The target is a type II toxin-antitoxin system PemK/MazF family toxin from Ferruginivarius sediminum.

Target sequence: MIYREWDIVVVPFPFADQNRSKRRPALVISPPALTERYGLYWLLQITSAKNHGWADDVPIEDMNAAGLPAPSVVRIPKLATVDEPVILDRKGRLAERDREAVAKVLLRYWPIANRV

Starting binder sequence: RKFSREALKEFLKSYGFSEELAEKLLTAIEKVQDNPDIIPFLVFDEKKGKWVLEVQEVEDEEQ

In silico complex, binder last:
């Protein structure tokens, strides 16, 4: 298993855009059982803090630990499930304070934080 | 990646996903397996008050 819960990873842009190659950060929240049994990862979208409008966006406070160059938020309501080869790279890992902030909101949307 | 759809569905439901959400996740997984260049997101649409499967990003990203 290459990537772990709380890793900040990079995935390709969803559409083939011939203008440029775009890559997008995402937060790994998948439990080990999903990855070990099925080779799948659950990812939450990460986007610029300037992209307003989502009530439960969680700002990332430790940008250095996350490996992100600009103010960013975790958009908890947007979940993707991907195979391991879709993930292009690892940029960092959430600091403990940011994990706590995400976990607090995560339970509102996804049952995956309820399974210890 | 090859797995039993029913086995994965039961796994998702064991985590507390409803039948409906589990089916949407399975559909999303199958779409990625068919075309890994397209990553669908399962998203709660607050305006509609329901979960929808979104296959494209509408946000501008400045990295």
């Amino acid at each position: 298993m290459i990537y772990r819960e709380w890793d900040i990873v990079v995935v390709p842009f969803p559409f083939a855009d011939q203008n440029r190659s775009k890559r997008r950060p995402a937060l790994v929240i998948s439990p080990p059982a999903l990855t070990e049994r099925y080779g799948l990862y659950w990812l939450l979208q990460i986007t610029s803090a300037k992209n307003h409008g989502w009530a439960d966006d969680v700002p990332i406070e430790d940008m250095n630990a996350a490996g992100l160059p600009a103010p960013s938020v975790v958009r908890i309501p947007k979940l993707a499930t991907v195979d391991e080869p879709v993930i292009l790279d690892r940029k960092g890992r959430l600091a403990e304070r940011d994990r706590e902030a995400v976990a607090k909101v995560l339970l509102r949307y996804w049952p995956i934080a309820n399974r210890v | 990646r090859k797995f039993s759809r029913e086995a994965l569905k039961e796994f998702l439901k064991s985590y507390g996903f409803s039948e409906e959400l589990a089916e949407k996740l399975l559909t999303a997984i199958e779409k990625v397996q068919d075309n890994p260049d397209i990553i669908p997101f399962l998203v709660f649409d607050e305006k509609k008050g329901k979960w929808v499967l979104e296959v494209q990003e509408v946000e501008d990203e400045e990295q």

All structures and effects described here come from a structure prediction model rather than from measurement, and real binding may differ.

The first variant carries R1I and Q56E, and is computed to be neutral relative to the starting design. In the binder's opening loop, Ile1 rests on the target's Tyr38 and Gly39 just as Arg1 does, so this contact appears not to need a charge. In the second strand, Glu56 gives up the packing of Gln56 against target Phe15 and forms a salt bridge with target Lys78. The exchange brings no net gain, and neither mutation is kept.

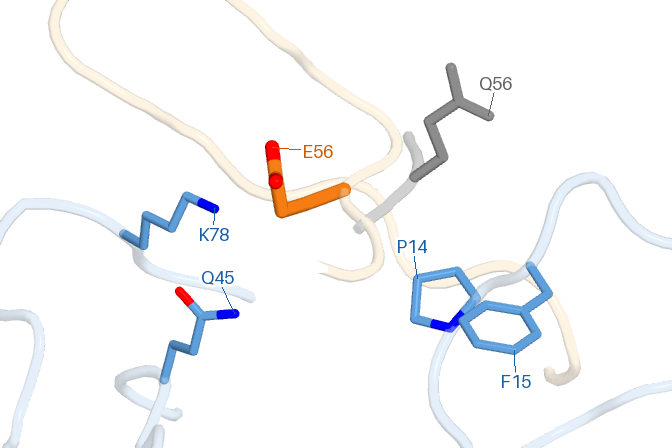
Q56E is shown with the old side chain in gray, the new one in orange, and target residues Pro14, Phe15, Gln45 and Lys78 in blue. The close-ups each come from a single predicted structure, whose polar contacts are dashed; the text counts only contacts that most of the models share.

Pairing L8M with F41K is computed to be strongly unfavorable. In the starting design, Leu8 of the first helix packs against the target's Tyr38, while Phe41 of the first strand covers target Gln45, Lys78, Leu79 and Ala80. The variant cannot be placed reliably, so its own contacts are unknown. A lysine at 41 would remove a broad nonpolar face and put a positive charge near target Lys78, a plausible cause, although the methionine may contribute.

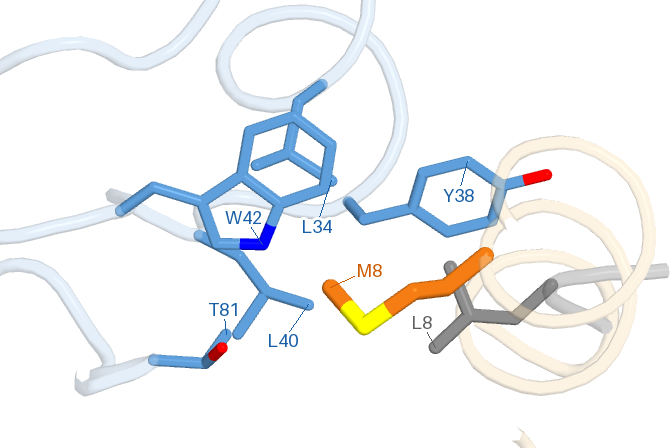
L8M is overlaid on the earlier pose, near target Leu34, Tyr38, Leu40 and Trp42.

A variant combining I39K, F44I, W51F and E57M is also computed to be highly unfavorable. It has no dependable binding mode, and each mutation alters an existing contact. Binder Ile39 sits among the target's Val11, Pro12, Val82 and Val86, where a charge would be hard to bury. Binder Phe44 and Trp51 both lean on target Tyr109, the latter also on Trp110, and both become smaller. Methionine at 57 cannot reproduce the glutamate's salt bridge to target Lys78.

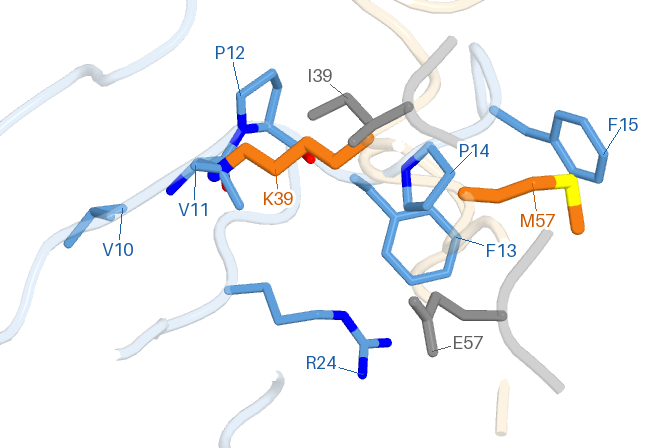
E57M and I39K are overlaid on the earlier pose, with target Val11, Pro12, Phe13 and Arg24.

Together, L42V and Q56Y are computed to be favorable, and this variant becomes the best design so far. Val42 retains the leucine's backbone hydrogen bond with target Leu79 and its packing on target Trp110. Valine's branched side chain generally suits a strand, which may help here. Tyr56 lies against target Pro14 instead of Phe15, and aromatic rings often stack well on proline. The pose also shifts: binder Val32 gains the target's Thr81 and Asp83, binder Ile39 trades target Pro12 for Phe13, and binder Phe3 and Ile29 lose target Leu40 and Thr81, respectively. The gain cannot be assigned to either mutation alone.

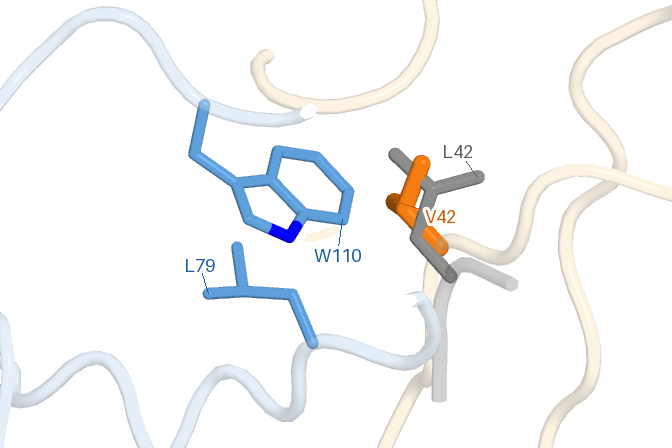
L42V is shown beside target Leu79 and Trp110.

Adding I39V and F44K to this design is computed to be markedly unfavorable. Before the change, binder Ile39 contacts the target's Phe13, Val82 and Val86, and binder Phe44 packs on target Tyr109 while hydrogen bonding to the Pro77 backbone. No trustworthy pose remains afterward. Valine may underfill the first site, and lysine replaces an aromatic contact with a flexible, charged chain at the second.

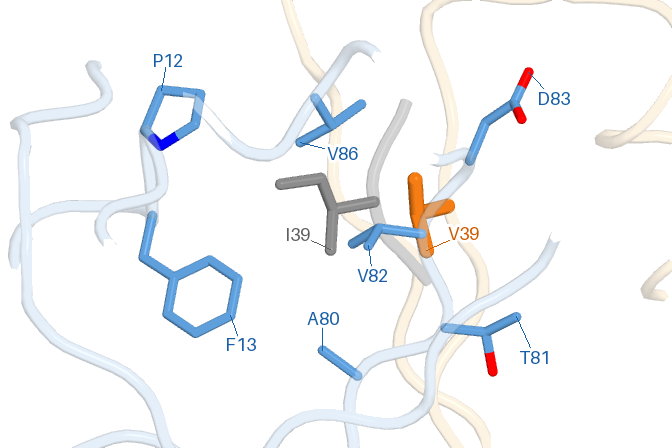
I39V is overlaid on the earlier pose, among target Phe13, Val82 and Val86.

The pair L8I and F11M, both in the binder's first helix, is computed to be very unfavorable. Leu8 touches the target's Tyr38, and Phe11 spreads across Ala33, Leu34, Arg37 and Tyr38 of a target helix. Both replacements are hydrophobic, yet the model no longer settles on a complex. Shape may therefore matter as well as polarity: isoleucine branches close to the backbone and suits a helix less than leucine, while methionine is narrower and more flexible than a ring.

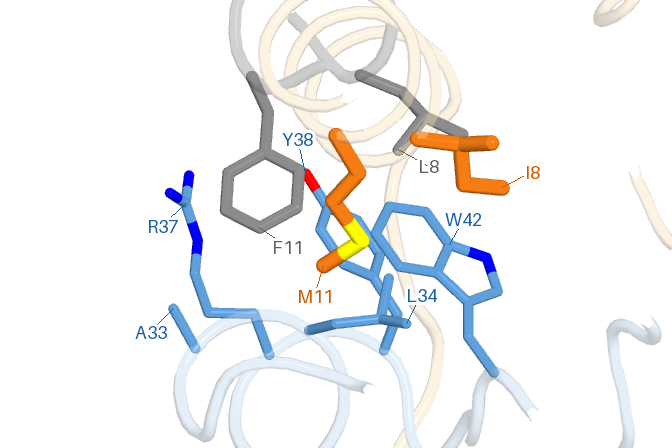
F11M and L8I are overlaid on the earlier pose, facing target Ala33, Leu34, Arg37 and Tyr38.

With F11I and Y15N, the computed effect is again strongly unfavorable. Binder Phe11 and Tyr15 lie a helical turn apart, the first against the target helix bearing Tyr38 and the second against target Pro31 and Ile112. Removing both rings, and putting a short polar group in place of one, probably strips too much nonpolar surface from this face. The variant's placement is too uncertain to confirm this.

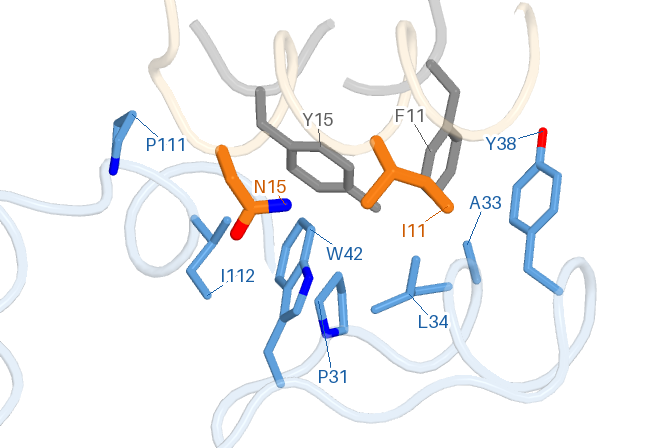
F11I and Y15N are overlaid on the earlier pose, near target Pro31, Leu34, Tyr38 and Ile112.

V43S and E54I jointly are computed to be unfavorable by a wide margin. Binder Val43 packs against the target's Trp54 and Lys78, and binder Glu54 forms a salt bridge with that same lysine. Serine offers little nonpolar surface and isoleucine no charge, so the variant plausibly weakens the hold on target Lys78 from both strands. It yields no reliable pose.

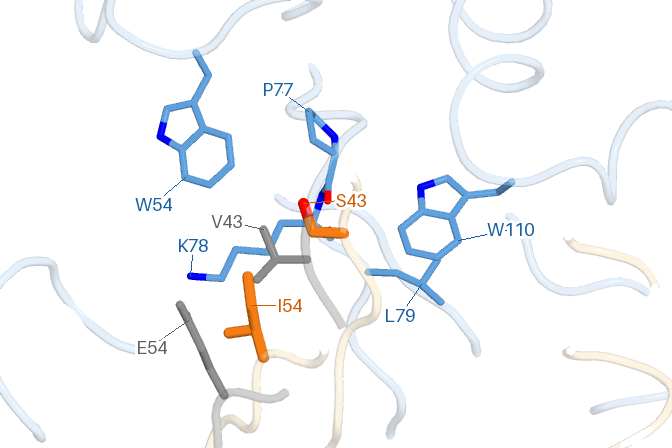
V43S and E54I are overlaid on the earlier pose, around target Trp54, Pro77 and Lys78.

The variant bearing I39L and V42H is computed to be severely unfavorable. Leucine preserves the size of binder Ile39 but changes the shape presented to target Phe13, Val82 and Val86. Histidine brings a polar ring to where binder Val42 meets target Trp110 and pairs with the Leu79 backbone. Either could disturb the strand, and without a credible model of the complex the two cannot be separated.

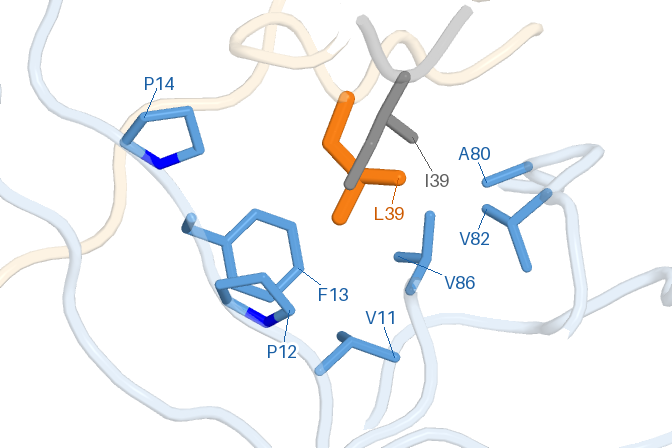
I39L is shown with target Pro12, Phe13, Val82 and Val86.

Introducing F11M, Y15F, V42T and F44N at once is computed to be strongly unfavorable. On the binder's helix, position 11 loses its ring against target Leu34 and Tyr38, while position 15, beside target Pro31 and Ile112, loses only a hydroxyl. On the strand, polar groups replace the nonpolar side chains facing target Trp110 and Tyr109. The binding mode becomes indeterminate, which says little about any one of these mutations.

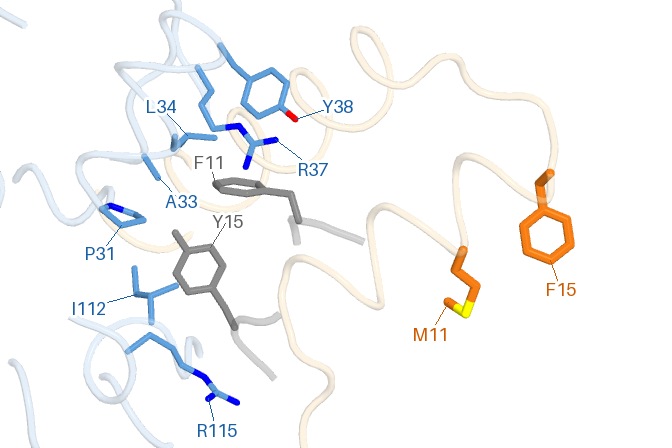
Y15F and F11M are overlaid on the earlier pose, near target Pro31, Leu34, Tyr38 and Ile112.

Another combination, L25Y, V42Q, F44L and Y56E, is computed to be deeply unfavorable. Leu25, in the binder's second helix, only grazes target Trp42, Leu79 and Trp110, but there may be no room for a tyrosine. The other mutations put an amide against target Trp110 and remove the rings resting on target Tyr109 and Pro14. No convincing pose emerges. Like histidine and threonine, glutamine makes binder position 42 more polar, suggesting a nonpolar preference, though none of these is tested alone.

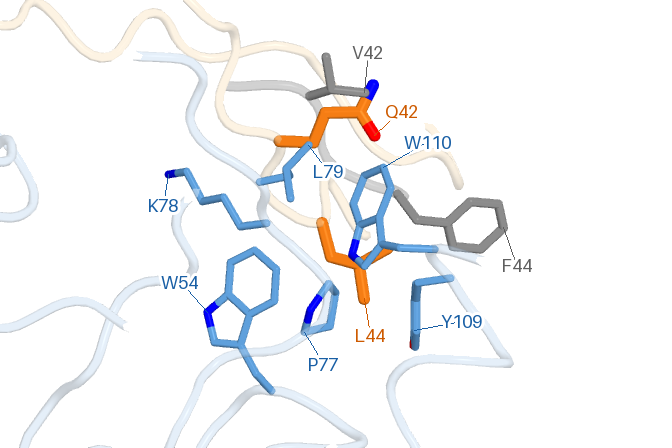
V42Q and F44L are overlaid on the earlier pose, with target Pro77, Leu79, Tyr109 and Trp110.

For F3G with E59Y, the computed effect is essentially neutral. Glycine in the binder's opening loop gives up the phenylalanine's packing on target Tyr38 and merely brushes it and Arg37. In the third helix, Glu59 hardly reaches target Arg20 and Ser21, whereas Tyr59 makes a hydrogen bond to Ser21 involving the backbone. Either both changes are minor or they offset each other, and the best design so far is unchanged.

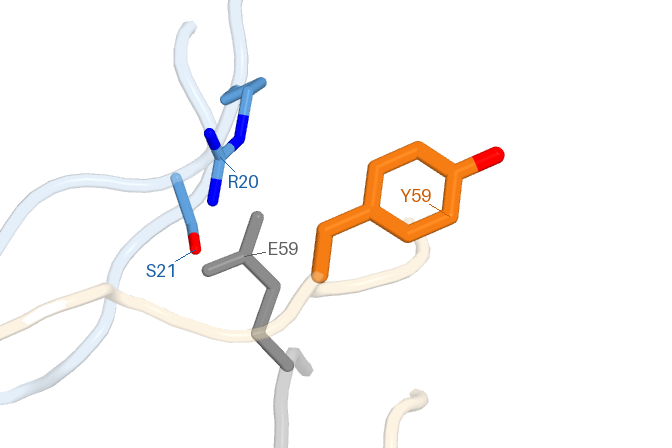
E59Y is shown next to target Arg20 and Ser21.

The set Y15F, P40A, F41I and E62M is computed to be favorable, and all four are carried forward. Binder Phe15 still packs on target Pro31 and Ile112, so the hydroxyl seems dispensable. Ala40 loses the proline's packing on target Thr81 but keeps the backbone hydrogen bond, and may let the strand adopt a more regular shape. Ile41 holds target Lys78 and Ala80 while releasing Phe13 and Pro14, and neither residue at binder position 62 has a stable contact. Elsewhere, binder Val32 gains target Val82, but binder Phe44 and Trp51 lose target Tyr109, and Phe44 its bond to target Pro77. With more lost than gained, the contacts do not explain the improvement.

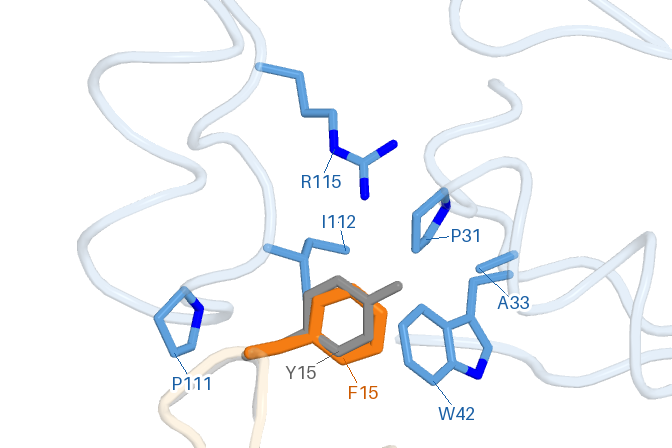
Y15F is shown with target Pro31, Trp42, Pro111 and Ile112.

Against this new best design so far, L21D, L25Y, I29L and Q63I are computed to be sharply unfavorable. In the binder's second helix, Leu21 packs on target Trp110, Leu25 lies at the edge of target Trp42, Leu79 and Trp110, and Ile29 touches target Leu40. The terminal Gln63 has no lasting partner. An aspartate against this hydrophobic surface, or crowding by the tyrosine, could explain why the variant has no well-defined position on the target.

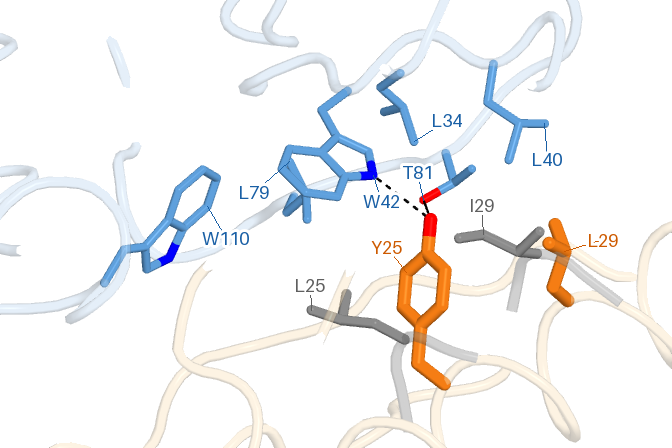
L25Y and I29L are shown near target Leu40, Trp42, Leu79 and Trp110.

A variant with F3K and F11L is computed to be neither favorable nor unfavorable, and is not kept. Binder Lys3 still lies on target Tyr38 but loses Arg37. Binder Leu11 keeps target Ala33, Arg37 and Tyr38 while losing Leu34, and binder Phe15 moves from target Ile112 to Ala33. Position 11 therefore seems not to require a ring. Leucine may fit this helical site better than methionine or isoleucine, although those appear only alongside other mutations.

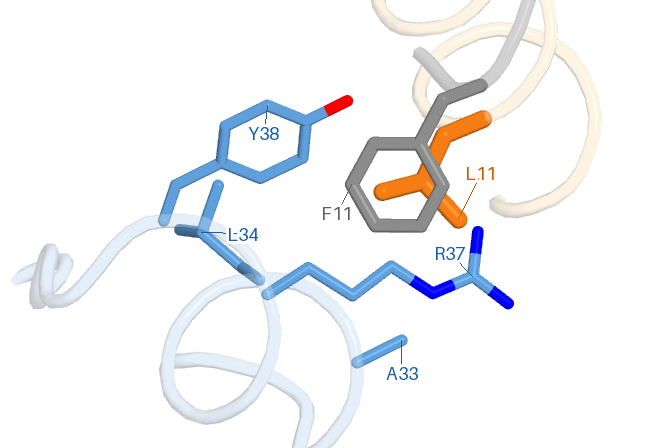
F11L is shown facing target Ala33, Leu34, Arg37 and Tyr38.

Combining T27E with E61I is computed to be favorable, giving a new best design so far. Binder position 27 has no persistent target contact before or after. In the third helix, however, Ile61 packs on the target's Pro12 and Pro14, where Glu61 has no steady partner. Binder Met62 now reaches target Pro12 and Arg23, and binder Ile39 returns from target Phe13 to Pro12. A nonpolar side chain suits these proline rings and probably draws the helix onto the target, though an indirect contribution from T27E cannot be excluded.

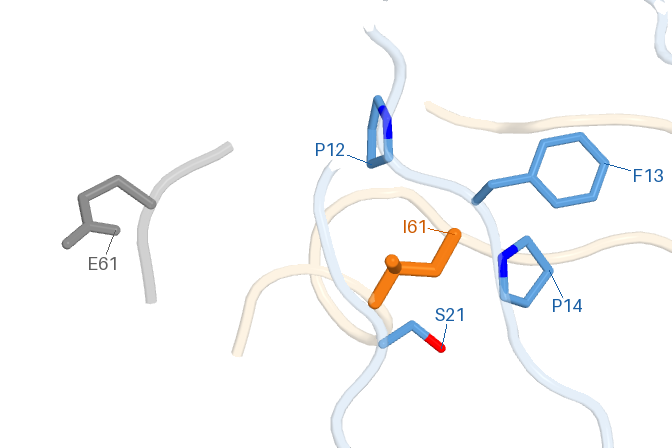
E61I is shown near target Pro12, Phe13 and Pro14, with the earlier binder overlaid on the new pose.

The mutations L8V, F11M, F15G and I41K together are computed to be strongly unfavorable. The first three reduce the helical face that binder Leu8, Phe11 and Phe15 present to target Pro31, Leu34, Tyr38 and Trp42, and glycine may also destabilize the helix. Binder Ile41, here touching target Phe13, Pro14, Lys78 and Ala80, becomes a positive charge beside a lysine. As with the earlier variant containing Lys41, the predicted complex is unreliable.

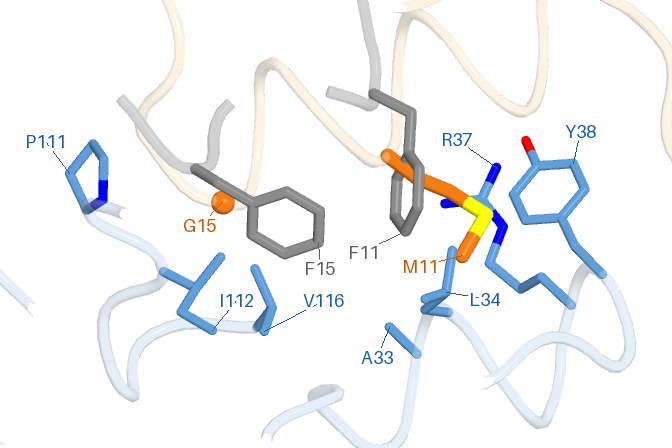
F11M and F15G are overlaid on the earlier pose, near target Leu34, Tyr38, Pro111 and Ile112.

The best design overall carries Y15F, T27E, P40A, F41I, L42V, Q56Y, E61I and E62M. It is computed to be far more favorable than the starting design, and its interface is predicted with confidence.

Final binder sequence: RKFSREALKEFLKSFGFSEELAEKLLEAIEKVQDNPDIIAIVVFDEKKGKWVLEVYEVEDIMQ

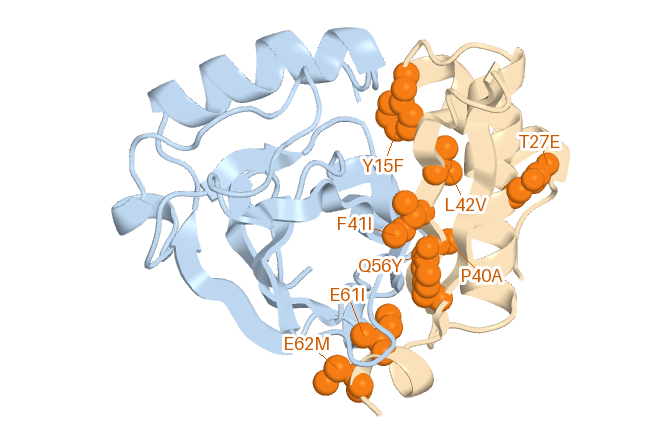
The final complex is shown with the target in pale blue, the binder in pale orange, and side chains that differ from the start as orange spheres.

The predictions favor a binder whose first strand pairs with the target's, through backbone hydrogen bonds from binder positions 40 and 42 to target Thr81 and Leu79. This strand does best with nonpolar side chains: isoleucine at 39 against target Pro12, Val82 and Val86, isoleucine or phenylalanine at 41 over target Lys78 and Ala80, and valine or leucine at 42 against target Trp110. On one side, the predictions favor leucine at binder position 8, phenylalanine or leucine at 11, and an aromatic ring at 15, covering the target from Pro31 to Trp42. Binder Leu12, Phe17, Leu21 and Trp51 extend this hydrophobic cover over target Trp42 and Trp110. On the other side, binder Tyr56, Val58, Ile61 and Met62 supply packing around target Pro12 and Pro14.

Binder positions 1 and 3 appear tolerant, and an added salt bridge or peripheral hydrogen bond comes with no computed gain. The predictions argue against charged or polar side chains at binder positions 21, 39 and 41 to 43, against tyrosine at 25, and against shrinking the first helix's contact face. They also favor leaving binder Leu8, Ile39 and Phe44 alone, since even conservative replacements occur only in strongly unfavorable variants. Because every variant combines mutations, these preferences are inferences from the pattern as a whole.